Designing an antibody Fv against Azotobacter Cas2

The starting design is an antibody Fv that sits across a helix of the CRISPR-associated endonuclease Cas2 from Azotobacter. VH extends to the loop after that helix, while VL also reaches a second helix. All structures and outcomes here are computed, and none is an experimental measurement.

Target: MTPATYLLCYDIRDPRRLNRVFRACCKVAVPYQYSVFVLTATRDELDALVRHIARLIDENEDDVRVYRLHAPQSIQRLGEAVLPHEIVALR

Starting design: VH: QVQLQQSGGGLVQPGGSMKIFCAASGFTNNLKEMDWVRQSPEKGLEWVAEIIKFKSLQETYYAESVKGRFTITRDDSKSRMSLQMNSLRAEDTGIYYCSGFDDGVFYWGQGTTVTVSS VL: DIQLTQTPLSLPVSLGDQASISCRSSQSVIDLEDDNELHWYLQKPGQSPKLLIYKVSKRFSGVPDRFSGSGSGTDFTLKISSVEAEDLGVYFCSQSLYRPTFGGGTKLEIK

Here is the predicted structure of the unmutated complex.
């Protein structure tokens, strides 16, 4: 019910799987940097995304991790990197 | 090719406990998504529990009717899933199927009957 | 949870008839890749459900082409162009967008 902030990170070997995961994440989350997304979601919305990603990836080649950010203001940003849909998570 | 072999089940009294098992074979990878679904004449097919497991990621989900009483567990070293059922009630009676998702398709075990009766 | 409503609950037919079964979902079953996660199963007596059609219209391996599926979003239909004896049983729709849910079933039986 109550939305929370999550950091979703992945390392995907196959370019086609990588693109599919990226496009799916873009529908519900904002890219923070390459292969890293920030998601503000209810638990059910997170579970739906995780289920979808789990169905796409190869257990032997790929890795996906999700972290809940209890204190988003602790995120530090260095440099002037430009991300497609940049979020200032510390706001 | 792909097989889910179930074991366990049987008769148990209300308030009792039982554990049922599902063993997977023929999959090229460990199944990342596995479920328990039960069937009864009164309610038809009813989802019970799910485990999604991939390396360090593990999430479990339960139907409200079983939450707190049932526990789904997976042993990756044996490609095996179990459902521990505690505080059983008459309405838990049914045929329990395990299922696994692989490449767009749910595969189903043969079913195991759980009967909760005095 | 996504509720699936099947109609009819019972469908008596003669062999060779066309049969049509409806499934309606309480909300869209379209996933993050724009696929409809709606599937059809046949359960024969004493057996587990067997997949017929996945993602609305894709026939599973070994399923005859007399089975076809259509629909999008919330309204879905399974059709059997000419019913054979081996087609008798209970048909279920199911969604896999979220935790799986199932329709109440449609029994296809001889008149």
């Amino acid at each position: 019910m109550t939305p929370a902030t999550y950091l979703l990170c992945y390392d995907i070997r196959d370019p086609r799987r990588l693109n599919r995961v990226f496009r799916a994440c873009c529908k519900v989350a904002v890219p923070y940097q390459y292969s890293v997304f920030v998601l503000t979601a209810t638990r059910d919305e997170l579970d739906a995304l995780v289920r979808h990603i789990a169905r796409l990836i190869d257990e032997n080649e790929d890795d996906v991790r999700v972290y809940r950010l209890h204190a988003p203001q602790s995120i530090q940003r260095l440099g002037e990197a430009v991300l497609p849909h940049e979020i200032v998570a510390l706001r | 090719q792909v097989q889910l072999q179930q074991s366990g089940g049987g008769l148990v009294q209300p308030g009792g406990s039982m554990k049922i098992f599902c063993a997977a074979s023929g999959f090229t990878n460990n199944l990342k998504e596995m479920d328990w679904v039960r069937q009864s004449p009164e309610k038809g097919l009813e989802w019970v529990a799910e485990i999604i497991k991939f390396k360090s990621l593990q999430e479990t989900y339960y139907a409200e009717s079983v939450k707190g009483r049932f526990t789904i567990t997976r042993d990756d070293s044996k490609s095996r899933m179990s459902l521990q059922m505690n505080s059983l009630r008459a309405e838990d009676t049914g045929i329990y199927y395990c299922s696994g998702f692989d490449d767009g398709v749910f595969y189903w075990g043969q079913g195991t009957t759980v009967t909760v009766s005095s | 949870d996504i509720q699936l409503t099947q109609t009819p609950l019972s469908l008596p037919v003669s062999l060779g008839d066309q049969a049509s079964i409806s499934c309606r979902s309480s909300q869209s079953v379209i996933d993050l890749e724009d696929d409809n996660e709606l599937h059809w199963y046949l359960q024969k007596p004493g057996q587990s459900p067997k997949l017929l059609i996945y993602k609305v219209s894709k026939r599973f391996s070994g399923v005859p082409d007399r089975f076809s599926g259509s629909g999008s979003g919330t309204d879905f239909t399974l059709k059997i162009s000419s019913v054979e004896a081996e087609d008798l049983g209970v048909y279920f729709c199911s969604q896999s967008l979220y935790r799986p849910t199932f329709g109440g079933g449609t029994k296809l039986e001889i008149k």

Numbering is sequential along each chain. Binder residues are marked VH or VL, and unmarked residues belong to the target. At the start, VH Glu33 and VH Glu50 form salt bridges with Arg51, VH Phe54 lies against Ile57 and Glu59, and the first VL loop gathers around His52. Each design is built on and compared with the incumbent, the best so far.

1. What happens with VH Glu33 to Asp, VL Leu32 to Phe and VL Glu33 to Ala? Predicted binding is greatly reduced, and no reliable pose emerges. VH Glu33 paired with Arg51 and Arg55, VL Leu32 nestled among Ala24, Lys27, Leu49 and His52, and VL Glu33 bonded to Arg20 and His52. Shortening one acid, removing another and enlarging the leucine could each do harm, but their effects cannot be separated.

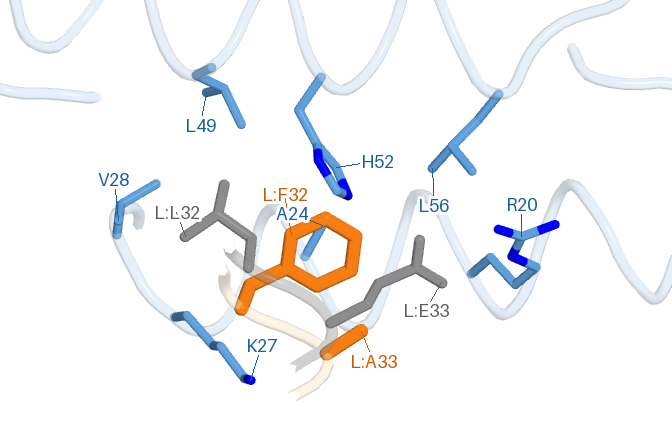
VL Leu32 to Phe and VL Glu33 to Ala near target Arg20, Lys27 and His52, with old side chains gray, new ones orange and target residues blue. Throughout, dashed lines are the polar contacts of just the one model drawn; the description keeps to bonds found in a majority of the models.

2. How does VL Asp31 to Gln fare? The design ranks far worse and has no dependable pose. The aspartate rested against His52. That contact alone hardly explains the drop, though a short, negative side chain may suit this basic region or help shape the loop.

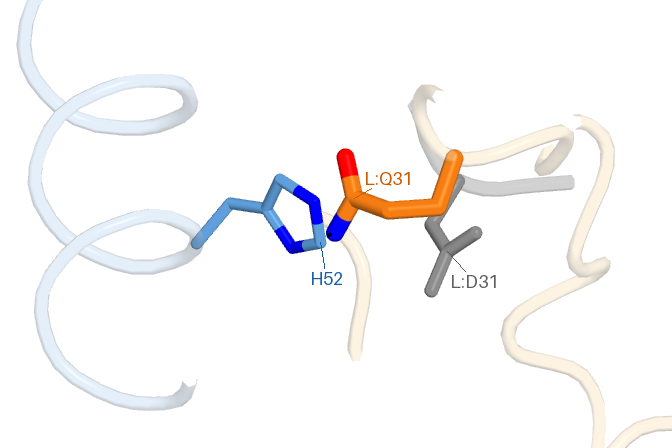
VL Asp31 to Gln beside target His52.

3. What does VH Asn29 to Gly do? Predicted binding is essentially unchanged, so the incumbent stays. The asparagine only grazed Asp58, Glu59 and Asn60, and glycine makes no lasting contact. There was apparently little to lose at this edge.

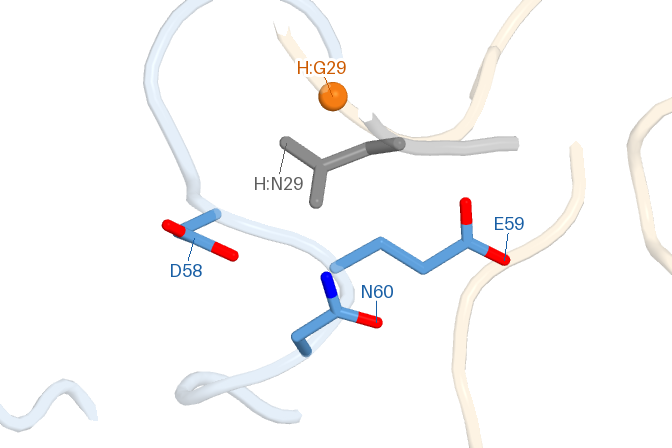
VH Asn29 to Gly near target Asp58, Glu59 and Asn60.

4. What follows from VL Pro100 to Lys, in the third VL loop? Predicted binding is improved, and this becomes the incumbent. Proline had no stable contact, and lysine lands near the similarly charged Arg55, which does not explain a gain. The benefit may be indirect: VH Phe54 now meets Val50 and VH Arg74 pairs with Glu59, although VH Glu33 loses its salt bridge to Arg51.

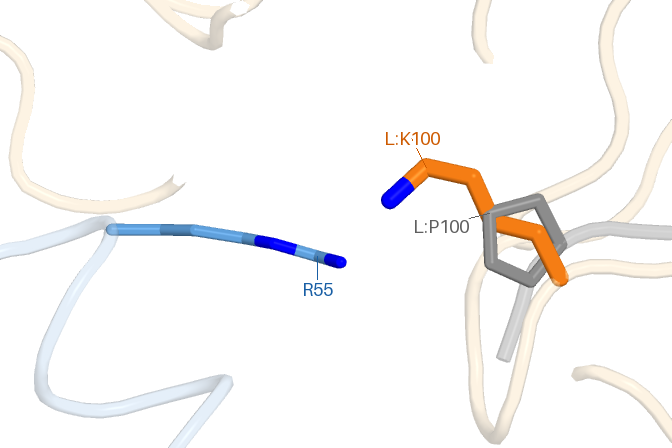
VL Pro100 to Lys near target Arg55.

5. Does VH Leu57 to Ile, in the second VH loop, make a difference? Predicted affinity stays about level, and the mutation is not kept. Leucine skimmed Val50, Val64 and Val66, whereas isoleucine settles against Val50 and Val64. Neighboring VH Phe54 loses its contact with Val50, perhaps offsetting the closer fit.

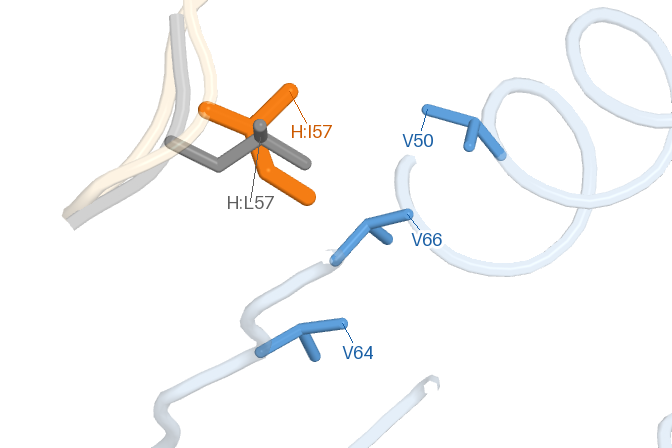
VH Leu57 to Ile among target Val50, Val64 and Val66.

6. What is the effect of VH Glu33 to Lys? This is expected to be a much weaker binder, with no trustworthy pose. The glutamate formed a salt bridge with Arg55. Reversing its charge probably sets up repulsion from both Arg55 and nearby Arg51.

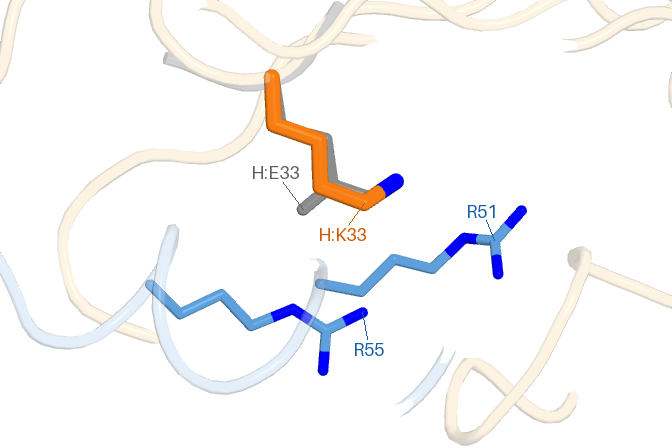
VH Glu33 to Lys facing target Arg51 and Arg55.

7. How does VH Phe54 to Met compare? Predicted binding is stronger, making this the new incumbent. The ring touched Val50, Ile53, Ala54, Ile57 and Val64, while methionine touches only Ala54 and Ile57. A flexible nonpolar chain may fit this patch more comfortably, but the contacts themselves do not account for the improvement.

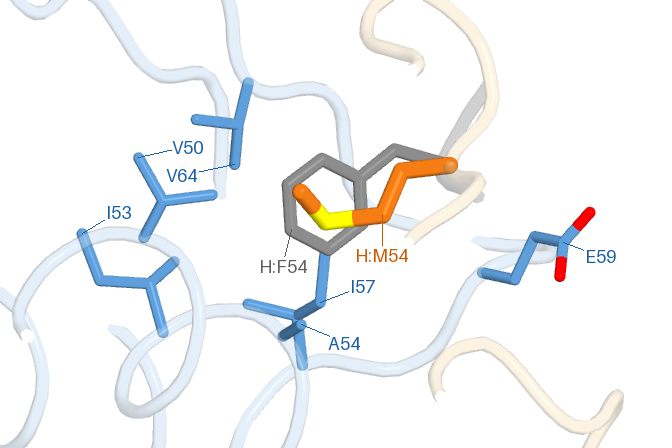
VH Phe54 to Met near target Val50, Ala54, Ile57 and Val64.

8. What comes of VH Asn29 to Lys, VH Glu33 to Tyr and VL Leu97 to Trp? The design ranks about the same and is set aside. VH Lys29 gives up a faint contact with Glu59. VH Tyr33 still lies against Arg51 but cannot form the salt bridge to Arg55. VL Trp97 turns glancing contacts into packing on Ala48 and a backbone hydrogen bond to Arg51. Gains and losses may cancel, and that salt bridge seems dispensable in this combination.

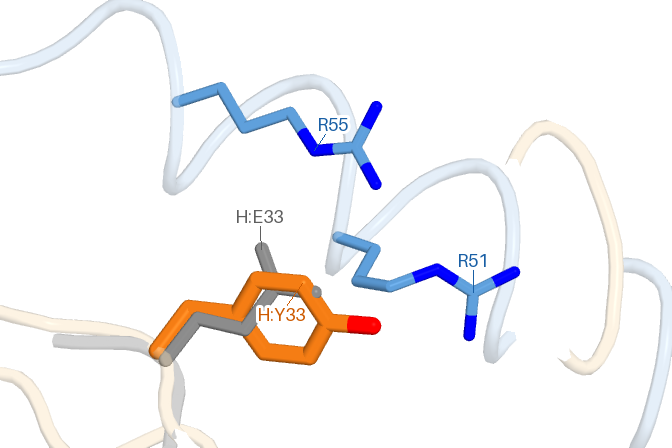
VH Glu33 to Tyr beside target Arg51 and Arg55.

9. What about VH Asn29 to Pro, VL Leu32 to Ser and VL Ser96 to Phe? Predicted affinity is much lower. VH Pro29 loses only a marginal contact, and VL Phe96 keeps the backbone hydrogen bond to Arg55, though VL Glu37 loses its salt bridge there. Small, polar VL Ser32 retains Ala24 but abandons Lys27, Leu49 and His52. The vacated pocket is a plausible cause, but not an isolated one.

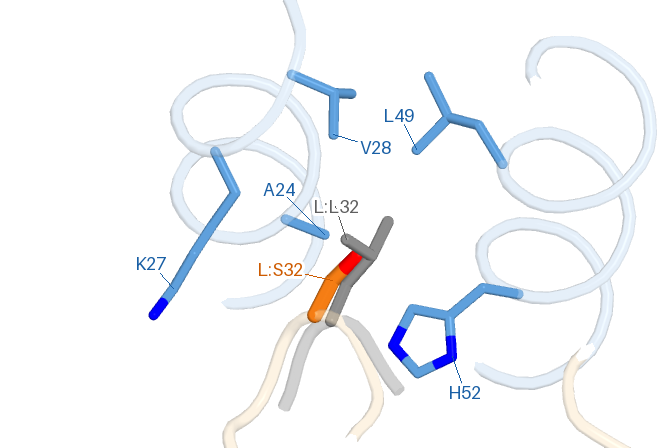
VL Leu32 to Ser among target Ala24, Lys27, Leu49 and His52.

10. Where does VH Lys32 to Asn leave the design? Predicted binding barely moves, and the incumbent stands. Lysine lay along Ala54, Ile57 and Glu59, hydrogen bonding to the backbone of the first two. The shorter asparagine keeps the packing and hydrogen bond at Ala54 alone, which appears sufficient in this design.

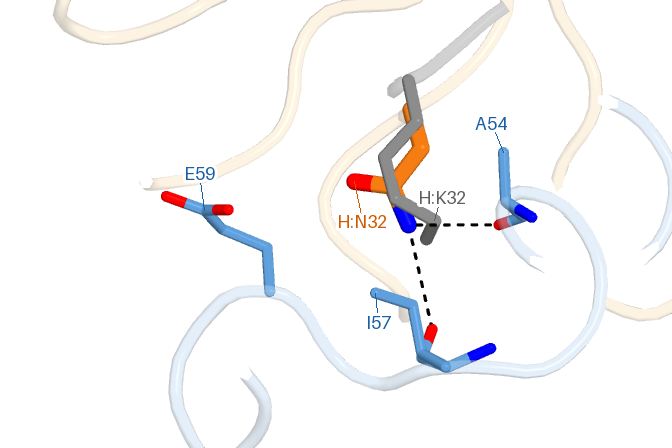
VH Lys32 to Asn near target Ala54, Ile57 and Glu59.

11. How do VH Asn30 to Arg, VH Glu33 to Ile and VH Asp102 to Tyr work together? Predicted binding is roughly unchanged, so none is adopted. VH Arg30 packs and makes a backbone hydrogen bond at Glu59, which asparagine only brushed. VH Ile33 trades the salt bridge and the Arg51 contact for packing against Ala54 and Arg55. Neither residue at VH 102 engages the target. An uncharged side chain again seems tolerable at VH 33.

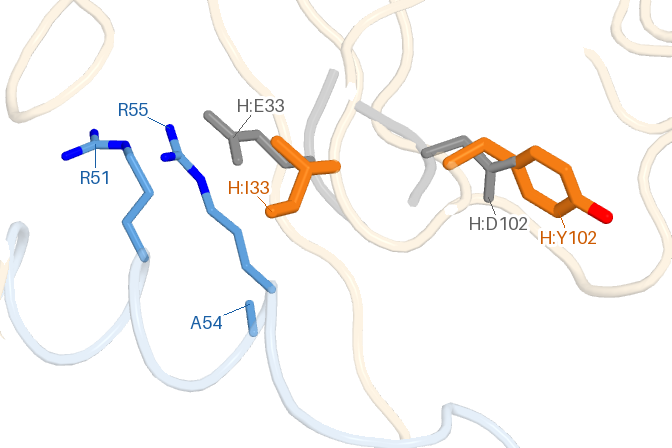
VH Glu33 to Ile and VH Asp102 to Tyr, with target Arg51, Ala54 and Arg55.

12. What does VH Leu57 to Ile do now that VH Met54 is present? It ranks level with the incumbent and is not retained. Packing shifts from Val50 and Val66 to Val64 and Arg65, and VL Arg99 loses its salt bridge with Asp44. Either branched hydrocarbon seems to suit this valine-rich surface.

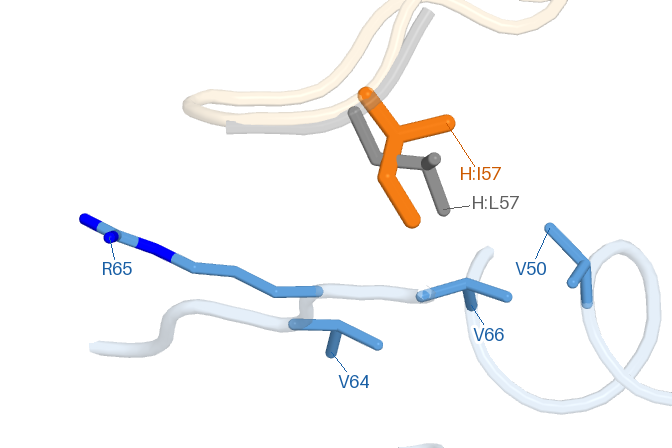
VH Leu57 to Ile near target Val50, Val64, Arg65 and Val66.

13. What results from VH Phe101 to Ala, VL Leu32 to Val and VL Asp34 to Thr? Predicted binding is far weaker. VH Ala101 cannot reach Arg55 as the ring did. VL Val32 withdraws from the leucine's pocket and merely brushes Lys27, while VL Thr34 swaps a salt bridge with Lys27 for contact with His52. Any of these losses could contribute.

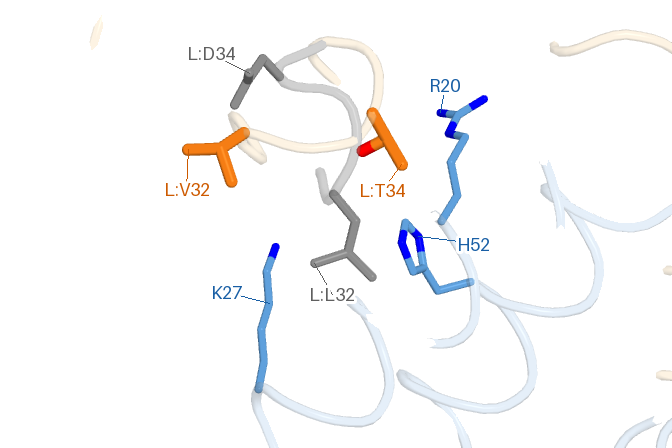
VL Leu32 to Val and VL Asp34 to Thr near target Arg20, Lys27 and His52.

14. How does the design respond to VH Lys32 to Tyr, VH Phe101 to Glu and VL Asp31 to His? It ranks far worse, and its pose is too uncertain to interpret. The original residues contacted the stretch from Ala54 to Glu59, Arg55, and His52, respectively. Replacing VL Asp31 was costly on its own earlier, making it a suspect, though the other mutations may matter too.

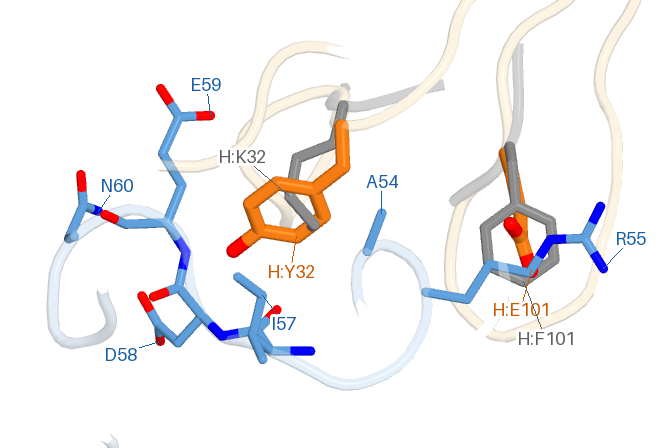
VH Lys32 to Tyr and VH Phe101 to Glu near target Ala54, Arg55, Ile57 and Glu59.

15. What happens when VH Asn30 to Arg, VH Leu57 to Ile and VL Arg99 to Pro are combined? Predicted affinity is higher, and all three enter the new incumbent. VH Arg30 firms up a faint contact with Glu59, and VH Ile57 lies against Val50 and Val64 in place of Val50 and Val66. VL Pro99 forfeits the salt bridge to Asp44. Elsewhere, VH Lys55 gains contacts with Glu59 and Asn60, and VL Tyr98 meets Arg51. The isoleucine alone was neutral, so the gain probably involves the other mutations or the combination.

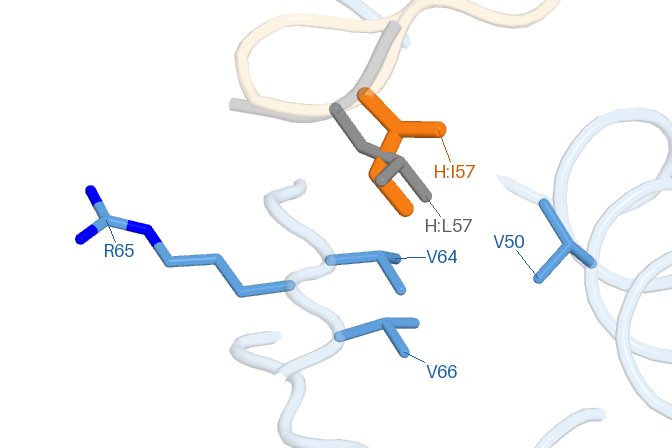
VH Leu57 to Ile with target Val50, Val64, Arg65 and Val66.

16. How does VH Lys32 to Asn fare in this incumbent? Predicted binding is sharply reduced, and no convincing pose remains. Lysine spanned Ala54, Ile57 and Glu59 and hydrogen bonded to the Ile57 backbone. The same mutation was neutral in design 10, so the lysine's reach may matter more after the intervening changes, although the contacts do not show why.

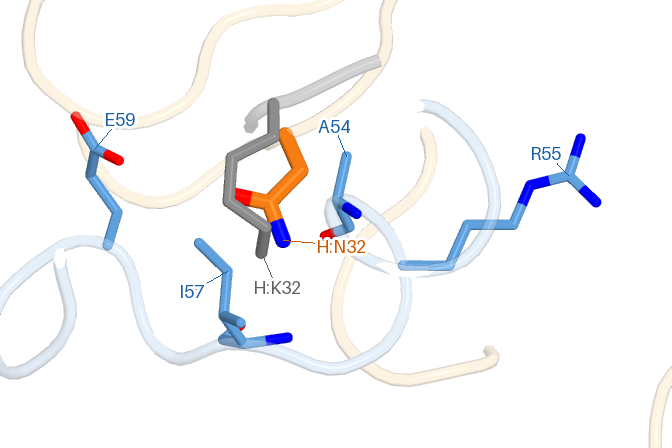
VH Lys32 to Asn near target Ala54, Arg55, Ile57 and Glu59.

Design 15 is the best overall, ranking far better than the start, with a confidently predicted interface. It carries VH Asn30 to Arg, VH Phe54 to Met, VH Leu57 to Ile, VL Arg99 to Pro and VL Pro100 to Lys.

Final design: VH: QVQLQQSGGGLVQPGGSMKIFCAASGFTNRLKEMDWVRQSPEKGLEWVAEIIKMKSIQETYYAESVKGRFTITRDDSKSRMSLQMNSLRAEDTGIYYCSGFDDGVFYWGQGTTVTVSS VL: DIQLTQTPLSLPVSLGDQASISCRSSQSVIDLEDDNELHWYLQKPGQSPKLLIYKVSKRFSGVPDRFSGSGSGTDFTLKISSVEAEDLGVYFCSQSLYPKTFGGGTKLEIK

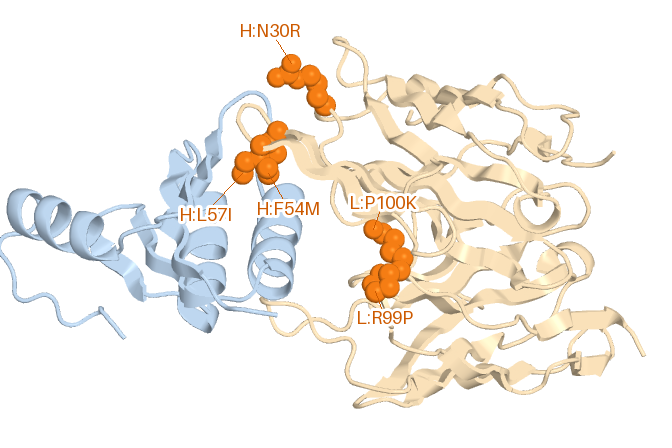
The whole final complex, with the target pale blue, the binder pale orange and side chains that differ from the start as orange spheres.

The predictions favor a binder that meets this target's basic helices with acids and its hydrophobic patches with flexible or branched nonpolar side chains. In the first VL loop, they favor Asp31 beside His52, with VL Glu33 and VL Asp34 paired to Arg20 and Lys27 and VL Leu32 filling the pocket by Leu49. Of those four, only VL Asp31 was tested alone. Arg51 and Arg55 are met by VH Glu50, VH Glu33, VL Glu37 and the rings of VL Tyr98 and VH Phe101. VH 33 appears to accept uncharged residues in combination with other changes.

Toward the target's acidic loop, the predictions favor methionine at VH 54 against Ala54 and Ile57, leucine or isoleucine at VH 57 on the valines, and the long reach of VH Lys32. They also favor VL Lys100 over proline, for unclear reasons, and VH Arg30 with VL Pro99 as part of a combination. They argue against a positive charge at VH 33, replacing VL Asp31, shortening VH Lys32 in the final design and, less certainly, changing the size of VL Leu32 or removing the ring of VH Phe101.